**Scientist:** The target is glycine cleavage system H protein.

Target sequence: MSIKFSEDHEWVEPKGDDMVVIGITDFAQEQLGDLVYVELPEAGDECSRGENISVIESVKAASDLVAPVSGTIVEVNGRLEDEPELVTEDSMGEGWFIKVKLSSPEELDDLMDESAYKNFIEE

Starting minibinder: SREDVVEAEVEELFRRLARLMRYEQYRGVIARIIARLRAKIERVPPGQRLAILRRVKRQLERIIEVFERDIARQ

Backbone model:
């Protein structure tokens, strides 16, 4: 299953077994600029779609990671709080934020594919 | 104690970071970061305070470096 995108500029990569990896898109990262501070949730926390679950501060702006799906956070990228530049340098790879075990896998059907997302950010 | 030493180092780093608020464009973001990191220290269970202080120390050192680099580019 291909990568999905939210209107809040999160990417969601399915990994099978109702597991997904989540981060912010290159577009979101470019709008924020150099990140200085990231605050992550804890493994074991529950998230509901639409909830602010992580704090992102840059030299010029503040933002939140908004949960694009509902589930249990099973892993957080422990490097991000010490190395926020991972997001700046590789937002859709090493800069991932959380891994979620989905409680409502059907929510993925509401997200954009790559083509839809490209059209969305060009508007 | 070792905790007292690290706490004093963290407080000095908070002061160094706060001095960068003299730059108007950074004032809001720095104030928010200081508040969040102080809250993180306050929330930690007593047995974990030294570990959290050491982590916050590293975070502050890096945050200051990023802001100083951004200032240098101006």
């Amino acid at each position: 299953m291909s990568i999905k995108f939210s209107e809040d500029h999160e990417w969601v990569e399915p990994k099978g077994d109702d597991m997904v990896v989540i981060g912010i898109t290159d577009f979101a990262q470019e709008q924020l600029g150099d990140l200085v501070y990231v605050e992550l949730p804890e493994a074991g926390d529950e998230c509901s779609r639409g909830e602010n679950i992580s704090v992102i501060e840059s030299v010029k702006a503040a933002s939140d990671l908004v949960a694009p799906v509902s589930g249990t956070i099973v892993e957080v990228n422990g490097r991000l709080e010490d190395e926020p530049e991972l997001v700046t340098e590789d937002s859709m790879g090493e800069g991932w934020f959380i891994k979620v075990k989905l409680s409502s896998p059907e929510e993925l059907d509401d997200l954009m594919d790559e083509s839809a997302y490209k059209n969305f950010i060009e508007e | 104690s070792r905790e007292d030493v690290v706490e004093a180092e963290v407080e000095e780093l908070f002061r160094r970071l706060a001095r960068l608020m003299r730059y108007e464009q950074y004032r809001g973001v720095i104030a928010r970061i200081i508040a969040r990191l102080r809250a993180k220290i306050e929330r930690v269970p007593p047995g974990q305070r030294l570990a959290i202080l050491r982590r916050v120390k590293r975070q502050l050192e890096r945050i200051i470096e990023v802001f100083e680099r951004d200032i240098a580019r101006q």

Colleague: All structures and effects on binding here are computed rather than measured.

Scientist: Evaluate the effect of the binder replacements Ile33Tyr and Arg36Tyr on affinity.

Colleague: Predicted affinity falls sharply, so the starting design remains the current lead. In helix 2, Ile33 lies against target Val36, Tyr37 and Glu57, while Arg36 contacts target Tyr37 and Val55 and forms a salt bridge with Glu57. The binder's Tyr33 loses Glu57, and its Tyr36 only grazes target Glu81. Either replacement could be responsible.

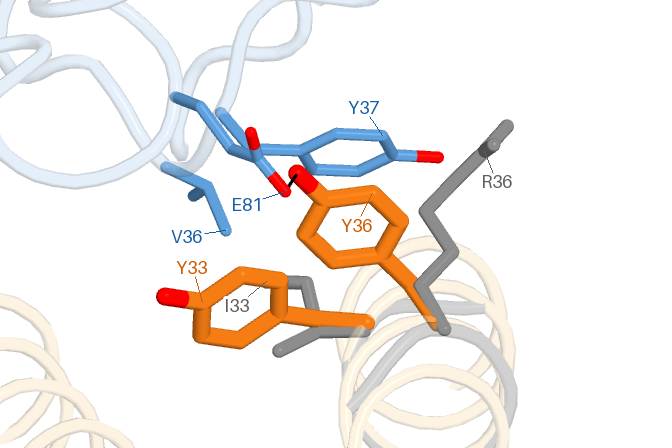
Ile33Tyr and Arg36Tyr, with the old binder overlaid on the new pose: old side chains gray, new ones orange, and target Val36, Tyr37 and Glu81 blue. Here and below, any dashes link polar atoms that lie close in one sampled model; the text follows the consensus of the predictions, so the two can differ.

Scientist: Suppose I introduce Arg32Phe and Arg43Asp. What happens to binding?

Colleague: Predicted binding decreases. In helix 2, Phe32 trades a salt bridge with target Glu57 for packing against Tyr37, Val55 and Glu57, and Asp43 loses a faint contact with target Glu39. Binder Arg36 also leaves target Val55 and Glu57 for Glu39. Losing both bridges to Glu57 may outweigh the new packing.

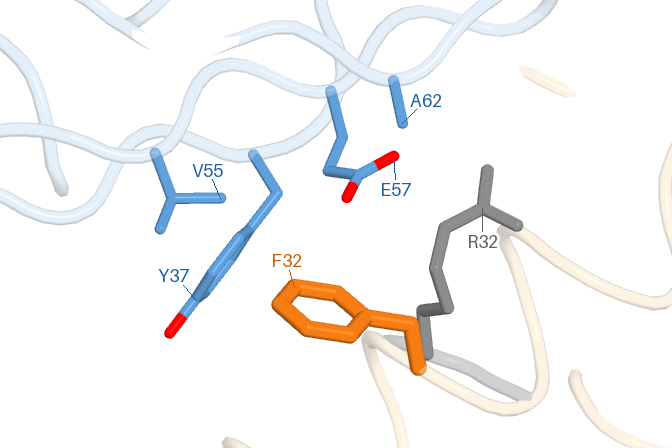
Arg32Phe beside target Tyr37, Val55, Glu57 and Ala62.

Scientist: How does Arg36Asn look for binding?

Colleague: Poor; modelled binding deteriorates. The shorter asparagine still reaches target Tyr37, but loses the Val55 contact and the Glu57 salt bridge.

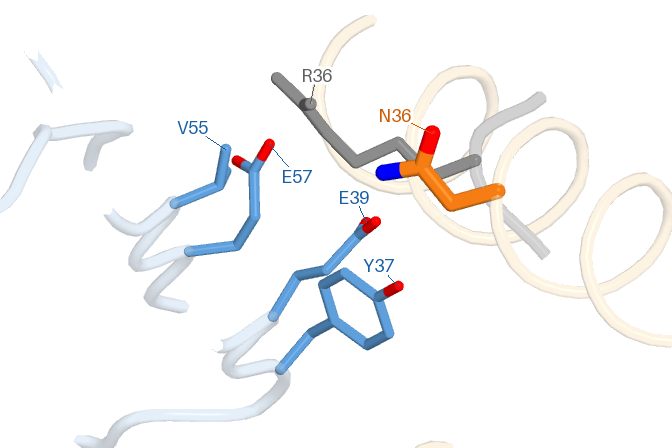
Arg36Asn with target Tyr37, Glu39, Val55 and Glu57.

Scientist: Is the mutant with Arg36Glu and Leu37Met predicted to be the better binder?

Colleague: No, predicted far worse. Methionine keeps leucine's contact with target Tyr37, though binder Ile33 loses its own. Glu36 gives up target Val55 and Glu57 and sits near Glu39, so charge repulsion is a plausible contributor.

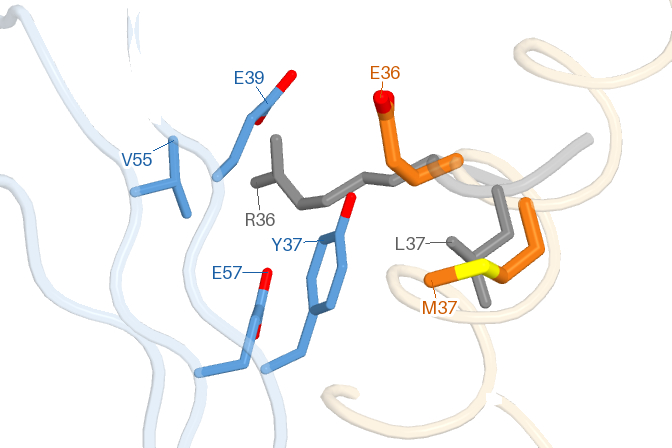
Arg36Glu and Leu37Met with target Tyr37, Glu39, Val55 and Glu57.

Scientist: Evaluate the effect of Arg36His on affinity.

Colleague: There is no discernible predicted effect, and the current lead stays. Histidine loses the bridge to target Glu57 but, unlike asparagine, touches both Tyr37 and Val55. That packing may matter more than the bridge, although a new pairing of binder Arg43 with target Glu39 could also compensate.

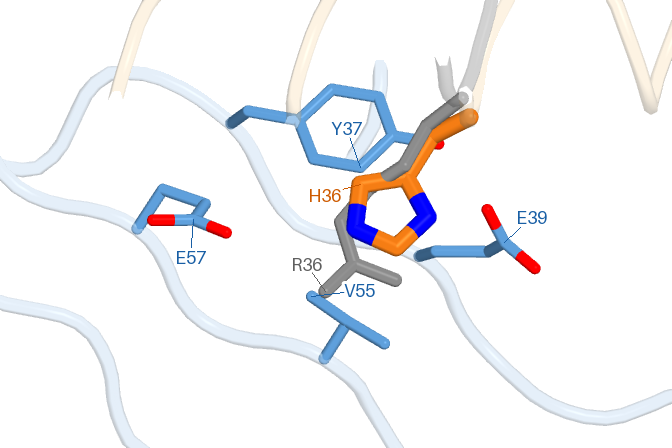
Arg36His with target Tyr37, Glu39, Val55 and Glu57.

Scientist: If I introduce Arg43Lys, what happens?

Colleague: Computed binding stays put, and the replacement is not kept. Arginine only brushes target Glu39, and lysine preserves the charge without a lasting contact, so little seems at stake.

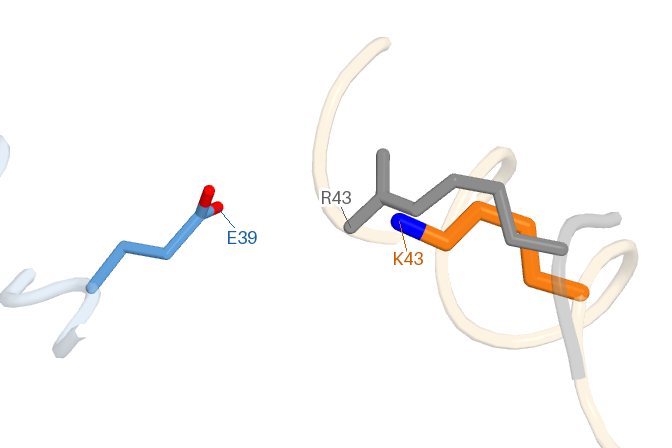
Arg43Lys near target Glu39.

Scientist: How does Lys40Tyr look?

Colleague: Poor; predicted binding weakens. Lys40 in helix 2 forms a salt bridge with target Glu81. Neutral tyrosine cannot supply that attraction and finds no stable partner.

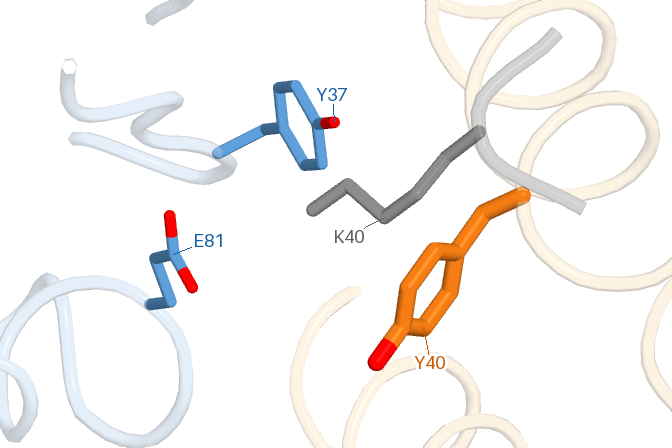
Lys40Tyr with target Tyr37 and Glu81.

Scientist: Is the Ile63Ala mutant predicted to bind better?

Colleague: Yes, predicted better, and it becomes the current lead. Ile63 in helix 3 only skims target Val36 and Tyr37, and alanine skims just Val36. Binder Gln59 gains packing against target Glu81, while binder Arg62 loses packing against target Asp82. A smaller side chain may let the helix settle differently, but the contacts offer no clear explanation.

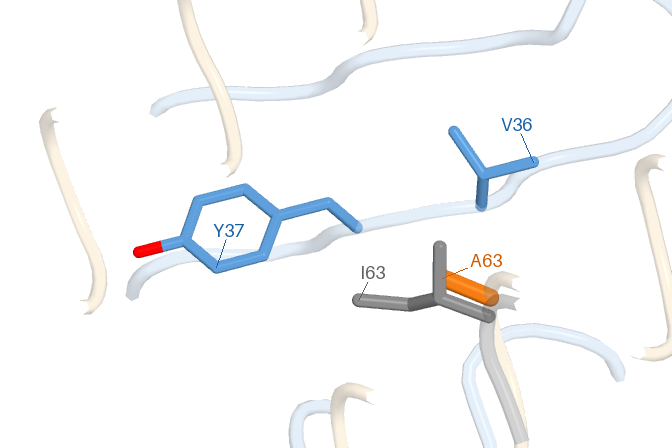
Ile63Ala opposite target Val36 and Tyr37.

Scientist: Evaluate Gln59Lys on that new lead.

Colleague: Predicted affinity decreases. The lysine in helix 3 keeps glutamine's packing against target Glu81 and adds a salt bridge, but binder Lys40 loses its bridge to the same residue. The two lysines may be competing for one carboxylate.

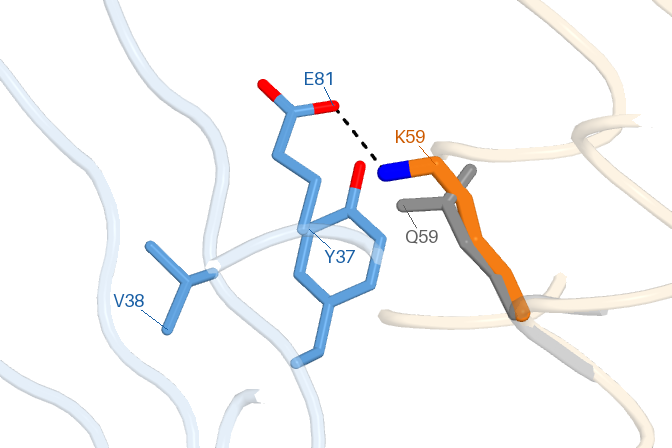
Gln59Lys with target Tyr37, Val38 and Glu81.

Scientist: What happens to binding if I introduce Ile33Asn?

Colleague: It drops steeply in the prediction. Isoleucine's packing against target Val36, Tyr37 and Glu57 dwindles to glancing contacts, and binder Val29 and Gln59 lose their packing too. A polar amide seems ill suited to this largely hydrophobic patch on the target's strands.

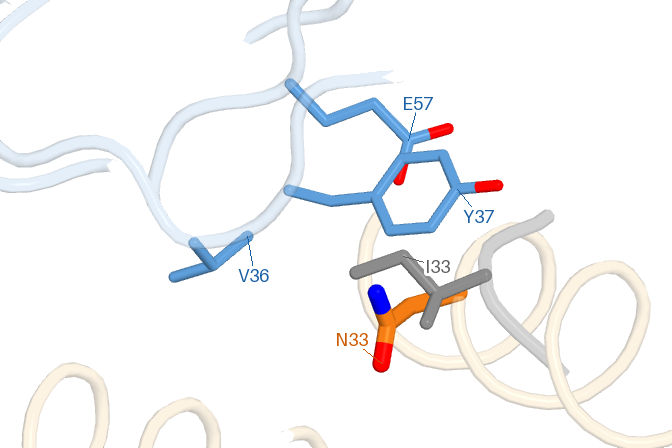
Ile33Asn facing target Val36, Tyr37 and Glu57.

Scientist: How does Ala63Glu look for binding?

Colleague: Very poor; predicted binding is far weaker. Alanine lightly touches target Val36, but the mutant has no reliable bound arrangement, so its contacts are unknown. A larger, negative side chain may be unwelcome beside a valine on an acidic surface.

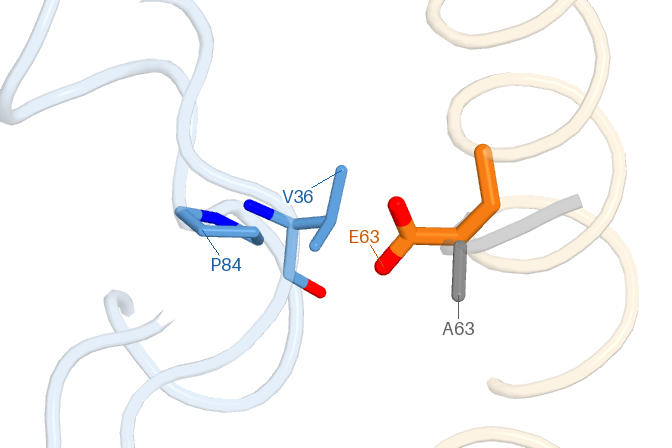
Ala63Glu with target Val36 and Pro84.

Scientist: Is the Arg62Phe mutant predicted to be the better binder?

Colleague: Yes, predicted better, so Phe62 joins Ala63 in the current lead. This helix 3 position gives up a salt bridge with target Glu85 and instead rests against Val36, Pro84 and Glu85. Burying nonpolar surface under the ring probably repays the lost charge pair.

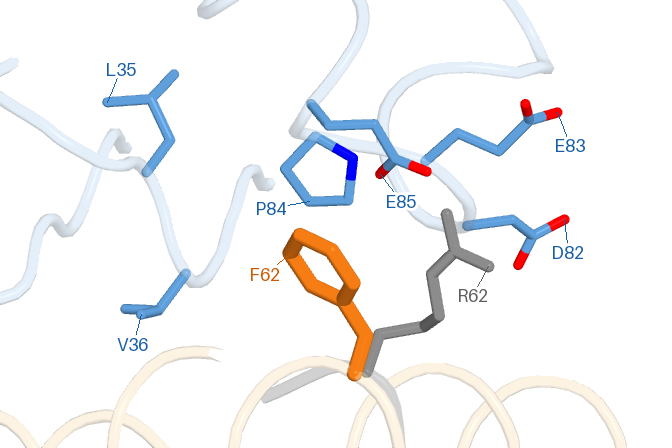
Arg62Phe with target Leu35, Val36, Asp82, Glu83, Pro84 and Glu85.

Scientist: Evaluate the effect of Val29Asn.

Colleague: Computed affinity decreases. Val29 in helix 2 leans on target Glu57, whereas asparagine hydrogen-bonds to the backbone of target Ser58 and Val59. Those bonds may not cover the cost of losing the packing and stripping water from the amide.

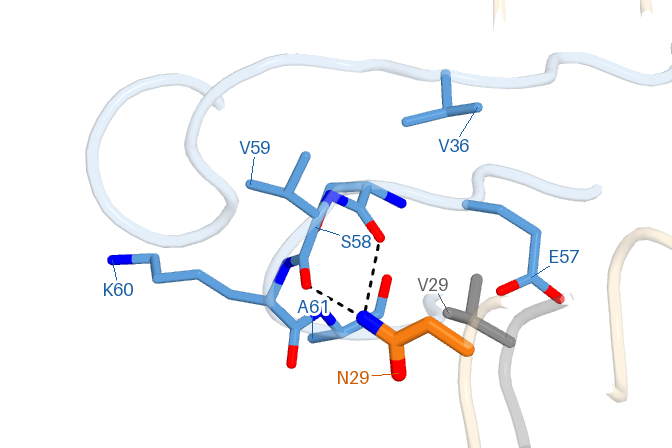
Val29Asn with target Val36, Glu57, Ser58, Val59, Lys60 and Ala61.

Scientist: Say I introduce Asp4Ala. What happens?

Colleague: Predicted binding holds steady, and the current lead stands. Neither side chain at this helix 1 position makes lasting contact with the target.

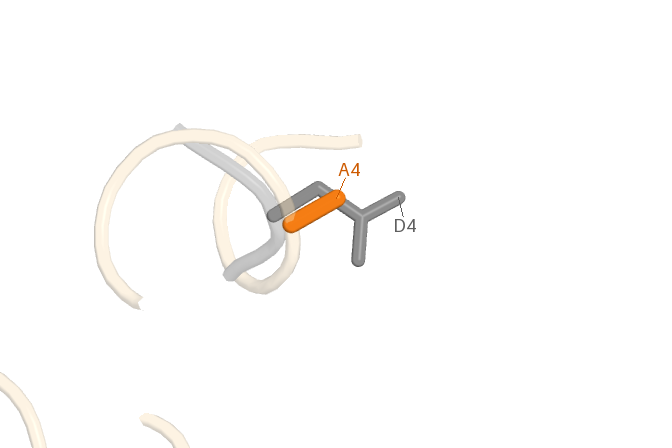
Asp4Ala, with no target residue close enough to draw.

Scientist: How does Arg36Glu look on its own?

Colleague: Very poor; modelled binding deteriorates greatly. Glutamate still touches target Tyr37, but loses Val55 and the salt bridge, and puts negative charge near target Glu39 and Glu57. Repulsion probably compounds the lost packing, and the damage does not require Leu37Met.

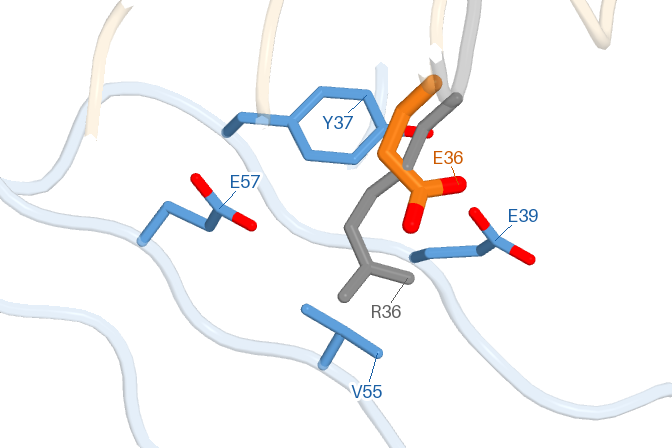
Arg36Glu with target Tyr37, Glu39, Val55 and Glu57.

Scientist: Is the mutant with Arg55Lys and Phe67Leu predicted to bind better?

Colleague: Yes, predicted better, and both helix 3 replacements enter the current lead. Lys55 keeps arginine's bridges to target Glu81 and Asp82 and adds packing against Glu81. Leu67 retains target Val36 but loses Val59, and binder Val66 comes off target Val36. A closer fit at Glu81 may help, but neither replacement can be credited separately.

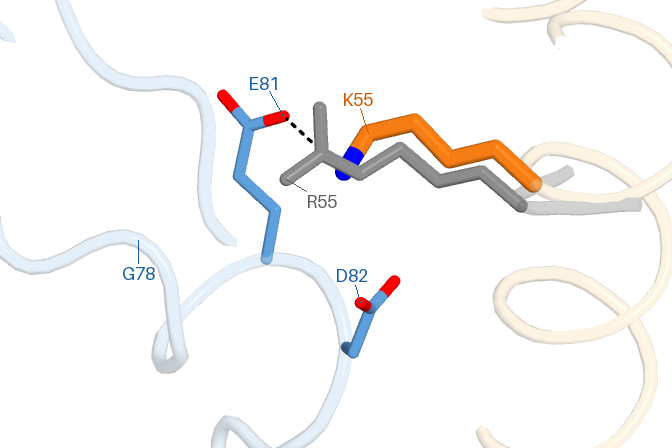
Arg55Lys with target Gly78, Glu81 and Asp82.

Scientist: Evaluate the effect of Arg32Leu on affinity.

Colleague: Predicted affinity falls sharply. Leucine still lies against target Glu57 but cannot form arginine's salt bridge, and binder Ile33 also loses contact with Glu57. That carboxylate seems to need a polar partner here.

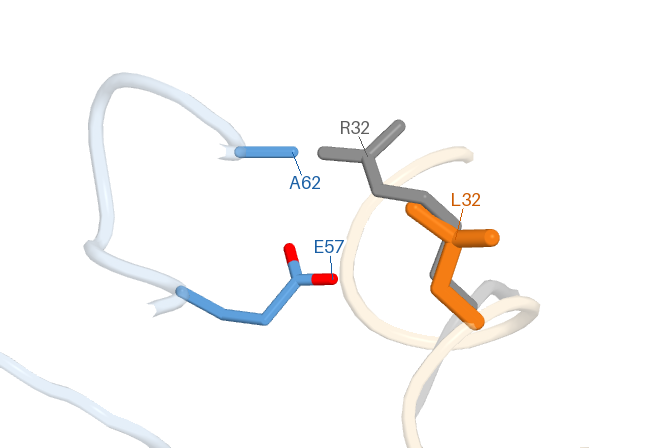
Arg32Leu beside target Glu57 and Ala62.

Scientist: What happens if I introduce Arg32Asn together with Arg58Leu?

Colleague: Computed binding stays about the same, and neither is kept. Asn32 still contacts target Glu57, with a hydrogen bond replacing the salt bridge, while Leu58 in helix 3 loses a bridge to target Asp82. A neutral hydrogen bond may suffice at position 32, though the two replacements could be offsetting each other.

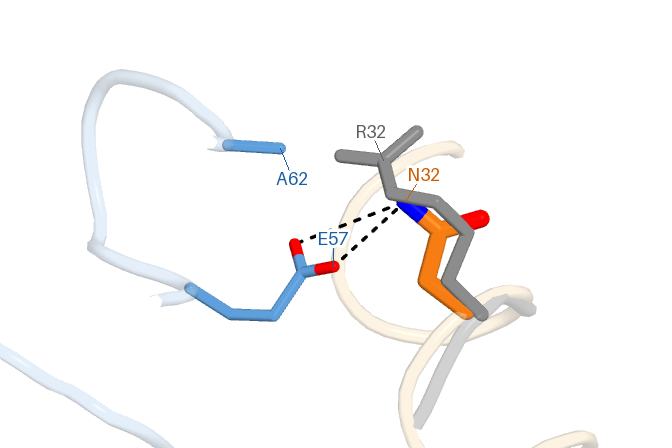
Arg32Asn beside target Glu57 and Ala62.

Scientist: How does Asp70Ser look for binding?

Colleague: Unremarkable, with predicted binding unchanged, so Asp70 stays in helix 3. Serine removes a negative charge near target Asp34 but also loses most of the contact with target Val59. The effects may cancel.

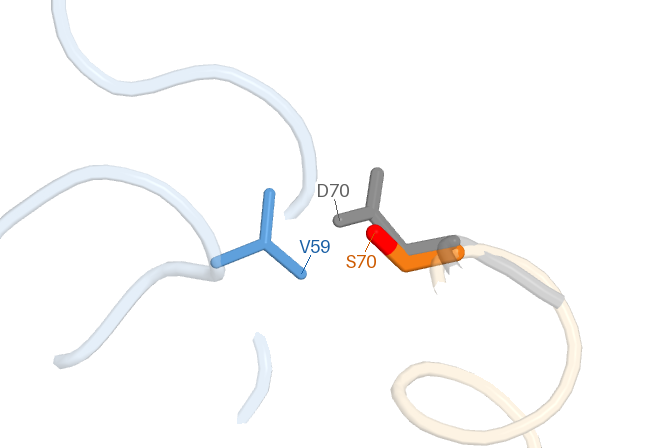
Asp70Ser near target Val59.

Scientist: Which design comes out best overall?

Colleague: The one carrying Arg55Lys, Arg62Phe, Ile63Ala and Phe67Leu. It is predicted to bind far better than the start, with a confidently modelled interface.

Final sequence: SREDVVEAEVEELFRRLARLMRYEQYRGVIARIIARLRAKIERVPPGQRLAILRKVKRQLEFAIEVLERDIARQ

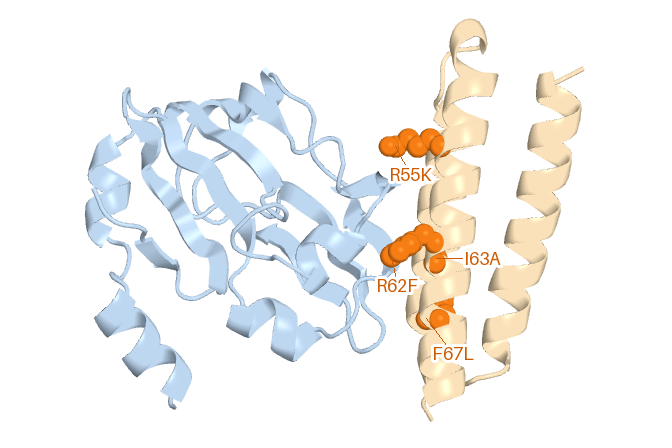
The final complex, with the target pale blue, the binder pale orange and side chains that differ from the start as orange spheres.

Scientist: So what does this target want from a binder?

Colleague: The predictions favor hydrophobic packing around target Val36 and Tyr37, flanked by partners for the acidic residues. Binder Ile33, Leu37, Phe62 and Leu67 supply that packing, with the ring at 62 also covering target Pro84. At binder position 63, small alanine is preferred to isoleucine or glutamate.

Binder position 36 does best with a side chain that spans target Tyr37 and Val55, as arginine and histidine do. Position 32 appears to need a salt bridge or hydrogen bond to target Glu57. Binder Lys40 and Lys55 provide positive charge for target Glu81, with Lys55 also reaching Asp82.

The predictions argue against glutamate at binder positions 36 and 63, asparagine at 29, 33 or 36, a nonpolar residue at 32, tyrosine at 40, and a competing lysine at 59. A new contact is best judged together with the contacts it displaces.